# Designing a Minibinder against a MoaD/ThiS Family Protein

MoaD/ThiS proteins are small sulfur carriers, and this one comes from a Chloroflexota bacterium. The site in question mixes oily strand residues with charged ones of both signs, beside a tail rich in glycine. A binder must cover the oily parts with nonpolar side chains, pair each charge with its opposite, and satisfy exposed backbone with hydrogen bonds. The difficulty is doing all three at once with one small helical protein.

Every structure and every effect on binding described here is computed by a structure prediction model, not measured in a laboratory.

Target sequence: MAKVFVPALMRKLSNEEPVVDIPGKTLREVVNNLDDAYPGMKDLIIENGRVRPGLALAVDGVMSATGLMAKVPEDGEVHILPAIGGG

Starting binder, 72 residues: SSDKYYKIYIKTIKVLKKMLKENRADDKRARNFIKFAVKNLAENLDYDRKFLSKPQIKDFKSKAKALLKKLQ

A model of the two together, with the target as the first chain:
């Protein structure tokens, strides 16, 4: 399972959990499974099939260059990083 | 414990440092992203401050300031 690090502005949807364990082999699968566990998360992360402007997803400290197709290792760490005015 | 929130902040700073090392030095978009991400992370600290001690807050802010200096 991946460990997904939830930024504070999204913590209301994760019941204030700062890290959640989510399955998935790609960022798309992880985001979809995150939304299944915590409804509403996908809408905060994805717009028009892409990661929303002002967010980035990092896998094990590497910014996703391939967007949602980036691979996530079994024990990977996924960070959701807001960067522009809190989105 | 309260330590889980602090560990998240420290781990996230380490991730941002790794992103800086692994991007090209002249990649302004990546540098600006990391810069704003550090600033947003410091603001998140205020949201979570009831879960953190004053020494933990001070330590994180020092680390965040040091990273921001590298991004100037």
């Amino acid at each position: 399972m991946a460990k997904v690090f939830v930024p504070a502005l999204m913590r209301k949807l994760s019941n204030e959990e700062p890290v959640v364990d989510i399955p998935g082999k790609t960022l798309r699968e992880v985001v979809n499974n995150l939304d299944d566990a915590y409804p509403g998360m996908k809408d905060l992360i994805i717009e028009n099939g892409r990661v929303r402007p002002g967010l980035a997803l990092a896998v094990d400290g590497v910014m996703s260059a391939t967007g949602l197709m980036a691979k996530v290792p079994e024990d990977g760490e996924v960070h959701i990083l807001p960067a522009i005015g809190g989105g | 414990s309260s330590d889980k929130y602090y560990k998240i902040y420290i781990k996230t700073i380490k991730v941002l440092k790794k992103m800086l090392k692994e991007n090209r030095a002249d990649d302004k978009r990546a540098r600006n992203f990391i810069k704003f991400a550090v600033k947003n992370l410091a603001e998140n600290l205020d949201y979570d401050r009831k879960f953190l001690s004053k020494p933990q807050i001070k330590d994180f802010k020092s680390k965040a300031k040091a990273l921001l200096k590298k991004l100037q």

Each mutant is built on the template, the best design so far.

## Mutant 1: Leu16Lys + Lys18Leu + Phe33Leu + Tyr47Asn

Would the Leu16Lys + Lys18Leu + Phe33Leu + Tyr47Asn variant bind the target less well than the template? Leu16 and Lys18 sit on the binder's helix 1, Phe33 and Tyr47 on helix 2. The template has no reliable predicted pose, so their contacts are unknown.

Result: Yes, it is predicted to bind less well. The mutant has no dependable pose either, so the contacts cannot explain the drop. The template stays as it was.

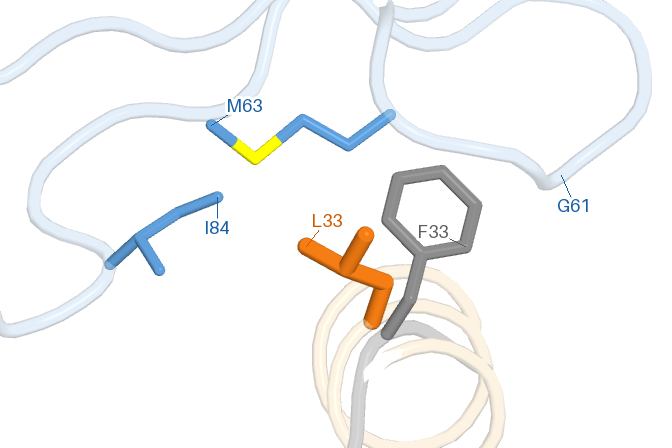
Phe33Leu on the binder, with the old binder laid onto the new pose: old side chain gray, new one orange, target residues Gly61, Met63 and Ile84 blue. Here and below, any dashes link polar atoms that lie close in one sampled model; the text follows the consensus of the predictions, so the two can differ.

## Mutant 2: Asn44Ser

Does Asn44Ser affect how the binder binds the target? Asn44 is on helix 2, and its contacts in the template are still unknown.

Result: It seems to, and predicted binding improves greatly. A trustworthy pose now appears, yet Ser44 itself only grazes the target's Ala8. That slight contact does not account for so large a gain. The template now carries Ser44.

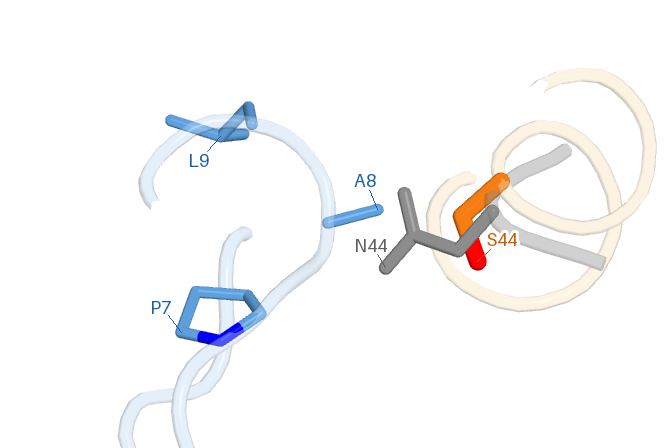
Asn44Ser on the binder, near target residues Pro7, Ala8 and Leu9.

## Mutant 3: Tyr47Trp

Is the interaction with the target likely to be reinforced by Tyr47Trp? In the template, Tyr47 on helix 2 lies against the target's Ala8 and Arg11 and hydrogen-bonds to Glu16.

Result: No, the model expects it to be undermined. Trp47 keeps Ala8 but loses Arg11 and the bond to Glu16, although the binder's Tyr5 gains a hydrogen bond to the backbone of Glu16. A likely reason is that tryptophan lacks tyrosine's hydroxyl. Tyr47 stays.

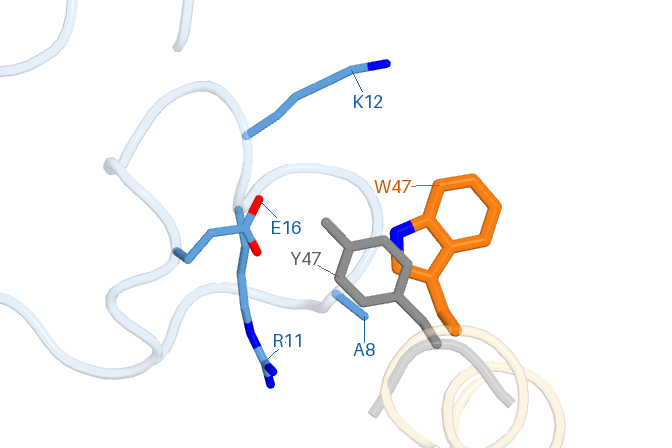
Tyr47Trp on the binder, near target residues Ala8, Arg11, Lys12 and Glu16.

## Mutant 4: Leu16Phe + Lys18Tyr + Phe36Trp + Asn40Trp

Would swapping the template for the Leu16Phe + Lys18Tyr + Phe36Trp + Asn40Trp variant improve our hit? On helix 1, Leu16 meets the target's Leu81, while Lys18 touches Gly61 and hydrogen-bonds to the backbone of Asp60. On helix 2, Phe36 covers Ala83 and Gly85. Asn40 touches Pro82, Ala83 and Ile84, and hydrogen-bonds to the backbone of Ile84.

Result: No, it is a large predicted setback, and the reliable pose is gone. Four larger aromatic side chains may be too bulky for the site together, but nothing shows which one matters most. None is kept.

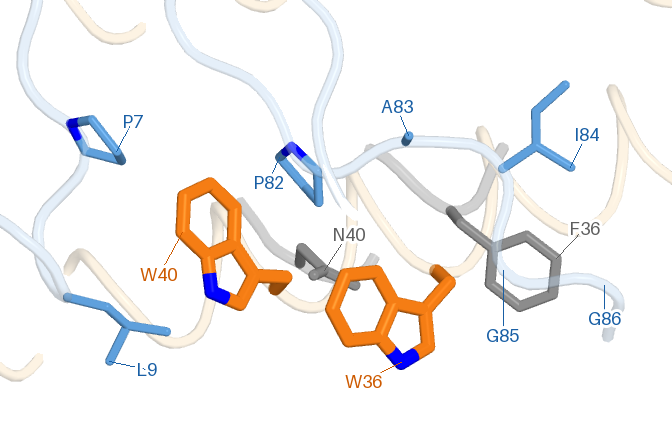
Asn40Trp and Phe36Trp on the binder, near target residues Pro7, Leu9, Pro82, Ala83, Ile84, Gly85 and Gly86.

## Mutant 5: Lys4Tyr

Would the Lys4Tyr variant bind the target less well than the template? Lys4, near the start of helix 1, rests on the target's Pro18.

Result: No, it is predicted to bind far better. Tyr4 touches the same proline, so the list of contacts does not show the gain. An aromatic ring probably suits proline better than a charged chain does. Tyr4 joins Ser44 in the template.

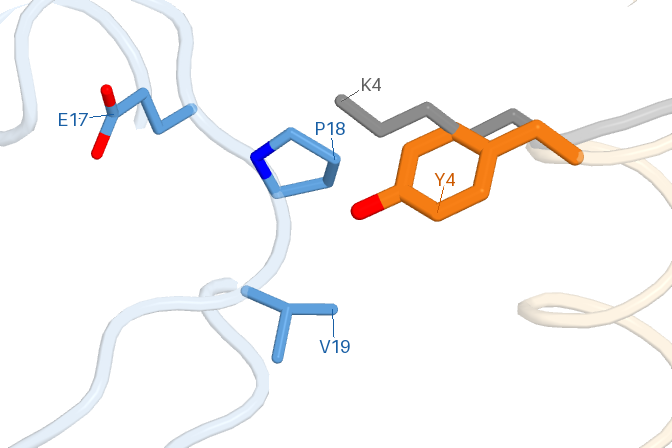
Lys4Tyr on the binder, near target residues Glu17, Pro18 and Val19.

## Mutant 6: Ile8Val + Lys11Arg + Val15Thr + Asn40Tyr

Do Ile8Val, Lys11Arg, Val15Thr and Asn40Tyr together affect how the binder binds the target? Three sit on helix 1: Ile8 touches the target's Phe5, Pro18 and Val19; Lys11 touches Phe5 and forms a salt bridge with Glu77; Val15 meets Gly61 and His79. On helix 2, Asn40 holds Pro82, Ala83 and Ile84, with its hydrogen bond to the backbone of Ile84.

Result: They seem to, and predicted binding weakens greatly. Val8 keeps its neighbours and Arg11 its salt bridge, but Thr15 loses Gly61. Tyr40 bonds instead to the backbone of Leu9, giving up Ala83 and Ile84. The shared loss cannot be assigned to one substitution. The template is unchanged.

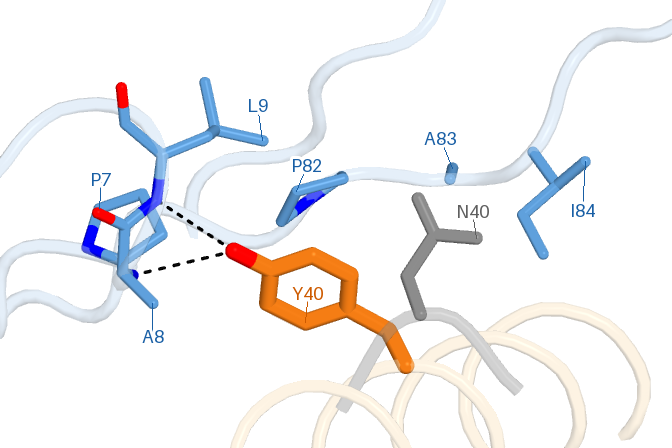
Asn40Tyr on the binder, near target residues Pro7, Ala8, Leu9, Pro82, Ala83 and Ile84.

## Mutant 7: Asn40Tyr

Is the interaction with the target likely to be reinforced by Asn40Tyr alone? The template's Asn40 has the contacts just described, with Phe36 nearby in the sequence.

Result: No, it is likely to be badly undermined, according to the prediction. Tyr40 touches Leu9 and Pro82 and bonds to the backbone of Leu9, but contact with Ala83 and Ile84 disappears. Losing that hold on the tail is a plausible cause. Asn40 stays.

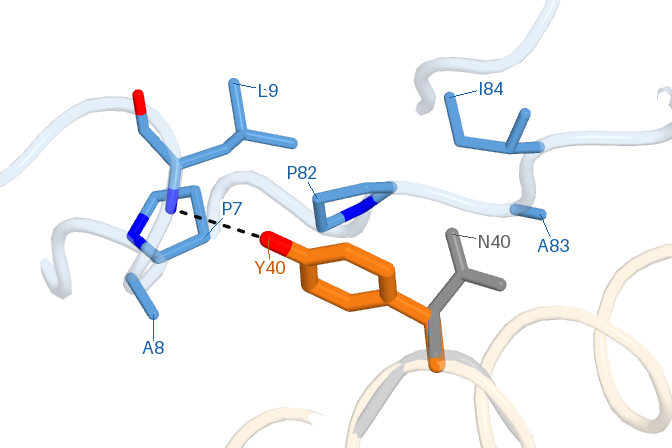
Asn40Tyr as a single substitution on the binder, near target residues Pro7, Ala8, Leu9, Pro82, Ala83 and Ile84.

## Mutant 8: Val15Ser

Would swapping the template for the Val15Ser variant improve our hit? Val15, on helix 1, sits against the target's Gly61 and His79.

Result: No, it is a large predicted setback, with no trustworthy pose left. Serine is smaller and more polar than valine, so it probably fills this spot poorly. Val15 stays.

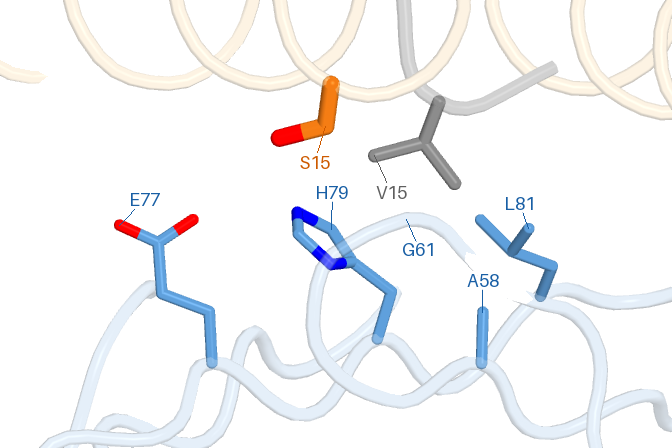
Val15Ser on the binder, near target residues Ala58, Gly61, Glu77, His79 and Leu81.

## Mutant 9: Lys11Arg + Glu22Gln + Phe36Gly + Asn40Tyr

Would the Lys11Arg + Glu22Gln + Phe36Gly + Asn40Tyr variant bind the target less well than the template? Lys11 pairs with the target's Glu77 and touches Phe5. Glu22, also on helix 1, only brushes Gly61 and Val62. On helix 2, Phe36 covers Ala83 and Gly85, and Asn40 holds the tail as before.

Result: No, it is predicted to bind better. Arg11 keeps the salt bridge, Gln22 settles on Val62, and Gly36 pairs backbone to backbone with Ile84. Tyr40 now reaches Pro7, Leu9, Pro82 and Ile84, and hydrogen-bonds to the backbone of Ala8 and Leu9. Removing the bulk of Phe36 may make room for Tyr40, though no variant tests this separately. All four substitutions enter the template.

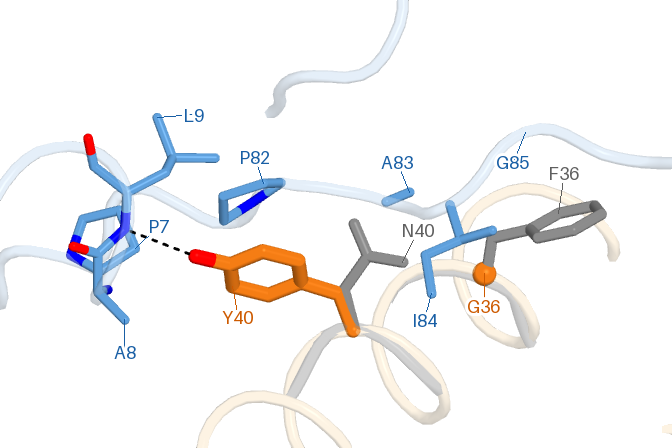
Asn40Tyr and Phe36Gly on the binder, near target residues Pro7, Ala8, Leu9, Pro82, Ala83, Ile84 and Gly85.

## Mutant 10: Thr12Val

Does Thr12Val affect how the binder binds the target? Thr12, on helix 1, rests on the target's His79.

Result: It seems to, and predicted binding weakens. Val12 has only faint contact with His79 and Leu81, and the binder's Ala37 loses Ala83. Valine is close to threonine in size but lacks its hydroxyl, which may matter beside histidine. Thr12 stays.

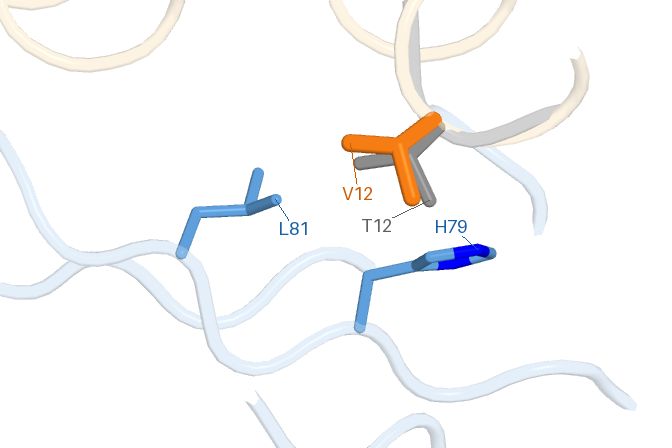
Thr12Val on the binder, near target residues His79 and Leu81.

## Mutant 11: Ala37Phe

Is the interaction with the target likely to be reinforced by Ala37Phe? Ala37, on helix 2, touches the target's Ala83.

Result: No, the model expects it to be badly undermined. Phe37 itself gains Ala56, Leu81 and Pro82, but elsewhere Val15 loses Gly61, Gln22 loses Val62 and Phe33 loses Gly54. The larger ring probably costs more around it than it earns. Ala37 stays.

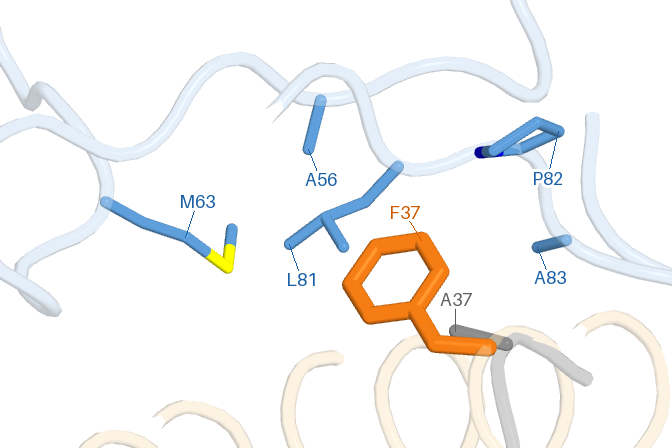
Ala37Phe on the binder, near target residues Ala56, Met63, Leu81, Pro82 and Ala83.

## Mutant 12: Lys18Arg

Would swapping the template for the Lys18Arg variant improve our hit? Lys18, on helix 1, touches the target's Gly61 and hydrogen-bonds to the backbone of Asp60.

Result: No, it is predicted to be a lateral change. Arg18 keeps both interactions, as might be expected of another long, positively charged side chain. The template keeps Lys18.

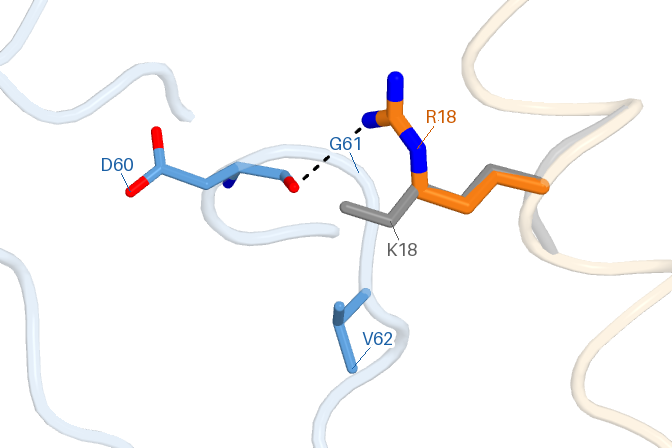
Lys18Arg on the binder, near target residues Asp60, Gly61 and Val62.

## Mutant 13: Tyr4Ile + Gly36Asn + Tyr40Ala + Glu43Ile

Would the Tyr4Ile + Gly36Asn + Tyr40Ala + Glu43Ile variant bind the target less well than the template? Tyr4 covers the target's Pro18, Gly36 pairs with the backbone of Ile84, Tyr40 spans Pro7 to Ile84, and Glu43 on helix 2 touches Ile84.

Result: Yes, far less well, by prediction. Ile4 has no steady contact, and Ala40 keeps only Ile84. Asn36 still bonds to the backbone of Ile84, and Ile43 still touches that residue. The small Ala40 probably cannot span tyrosine's contacts, but the four effects are not separated. The template is unchanged.

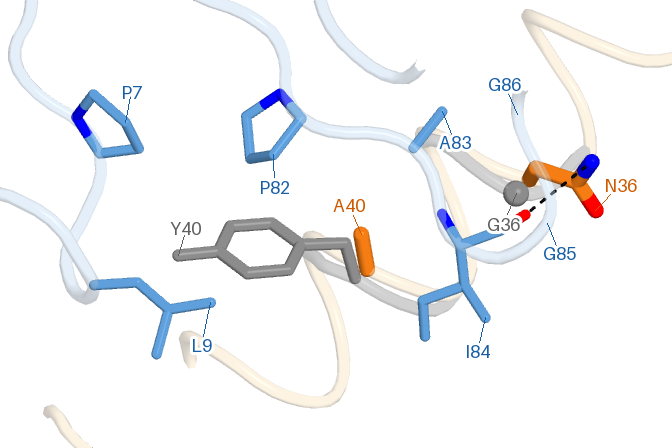
Tyr40Ala and Gly36Asn on the binder, near target residues Pro7, Leu9, Pro82, Ala83, Ile84, Gly85 and Gly86.

## Mutant 14: Tyr40Trp

Does Tyr40Trp affect how the binder binds the target? Tyr40 has its wide set of contacts, including hydrogen bonds to the backbone of the target's Ala8 and Leu9.

Result: It seems to, and predicted binding weakens greatly. Trp40 keeps Pro82 and Ile84 but loses Pro7, Leu9 and both hydrogen bonds. Ala37 also loses Ala83, and Tyr47 loses Arg11. Tryptophan's lack of a hydroxyl is a likely factor. Tyr40 stays.

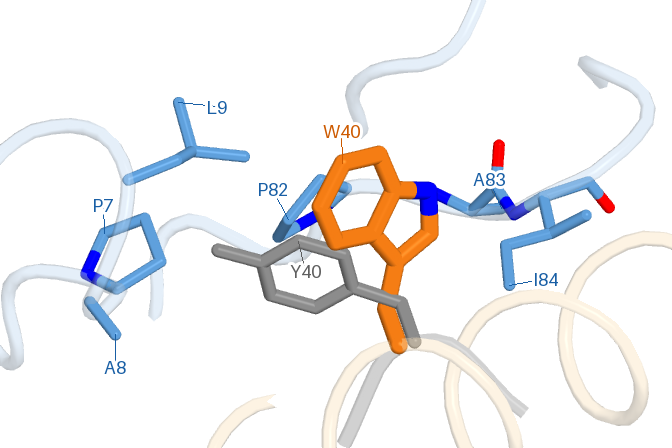
Tyr40Trp on the binder, near target residues Pro7, Ala8, Leu9, Pro82, Ala83 and Ile84.

## Mutant 15: Lys18Leu + Ala37Lys + Tyr47Val + Asp48Glu

Is the interaction with the target likely to be reinforced by Lys18Leu + Ala37Lys + Tyr47Val + Asp48Glu? Lys18 holds Asp60 and Gly61, Ala37 touches Ala83, and Tyr47 engages Ala8, Arg11 and Glu16. Asp48, on helix 2, forms a salt bridge with the target's Arg11.

Result: No, it is likely to be badly undermined, and no reliable pose is predicted. Leu18 and Val47 cannot make the polar side-chain interactions of the residues they replace, which may contribute, but the blame cannot be divided. The template is unchanged.

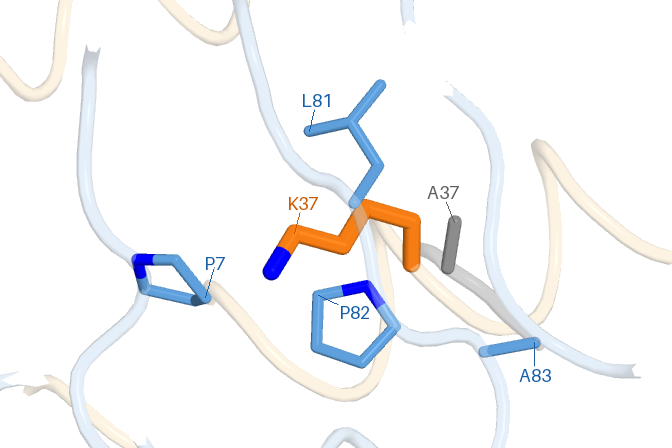
Ala37Lys on the binder, near target residues Pro7, Leu81, Pro82 and Ala83.

## Mutant 16: Asp48Glu

Would swapping the template for the Asp48Glu variant improve our hit? Asp48 pairs with the target's Arg11, and glutamate carries the same charge on a longer chain.

Result: No, it is a large predicted setback. The salt bridge survives, but Ile8 loses Phe5, Val15 loses Gly61 and Gln22 loses Val62, while Phe33 gains Leu81. The extra length may disturb the fit, though these contacts do not fully explain so large a drop. Asp48 stays.

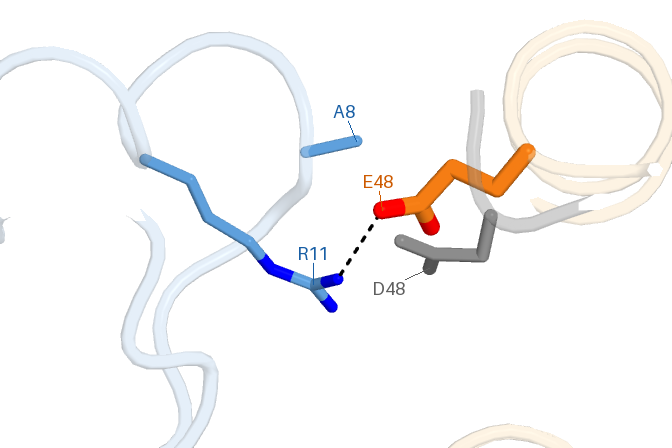
Asp48Glu on the binder, near target residues Ala8 and Arg11.

## The Final Design

The best design is the template from mutant 9. It carries Lys4Tyr, Lys11Arg, Glu22Gln, Phe36Gly, Asn40Tyr and Asn44Ser, and is predicted to bind far better than the starting binder.

Final sequence: SSDYYYKIYIRTIKVLKKMLKQNRADDKRARNFIKGAVKYLAESLDYDRKFLSKPQIKDFKSKAKALLKKLQ

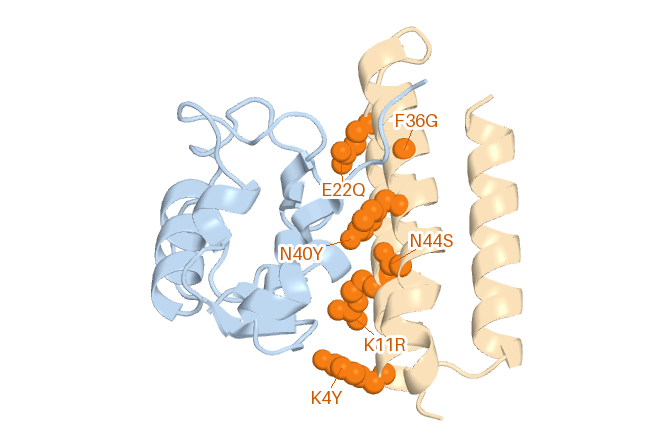
The whole final complex, target pale blue and binder pale orange, with side chains that differ from the start shown as orange spheres.

## What This Target Wants from a Binder

On helix 1, the predictions favor an aromatic residue at position 4 against the target's Pro18, and nonpolar Ile8 and Leu16 over Phe5 and Leu81, though those two are never tested alone. Position 15 wants valine, since serine alone fares far worse, and position 12 favors threonine over valine. Position 11 needs a positive charge for Glu77; lysine and arginine both supply it. Position 18 accepts either of them near Asp60 and Gly61.

On helix 2, position 40 matters greatly but depends on its surroundings. Tyrosine fails beside Phe36 and does well in the mutant that also brings Gly36, where tryptophan cannot replace it. Position 37 should stay small beneath Ala83, because phenylalanine is costly there. Tyr47 suits Ala8, Arg11 and Glu16 better than tryptophan does, and Asp48 pairs with Arg11 better than the longer glutamate. Serine at position 44 is strongly favored over asparagine, for reasons the contacts leave open.

What to avoid, by these predictions, is added bulk at position 37, lost polar groups at position 47, and judging a substitution only by its own new contacts: Phe37 gains several, and the design still falls.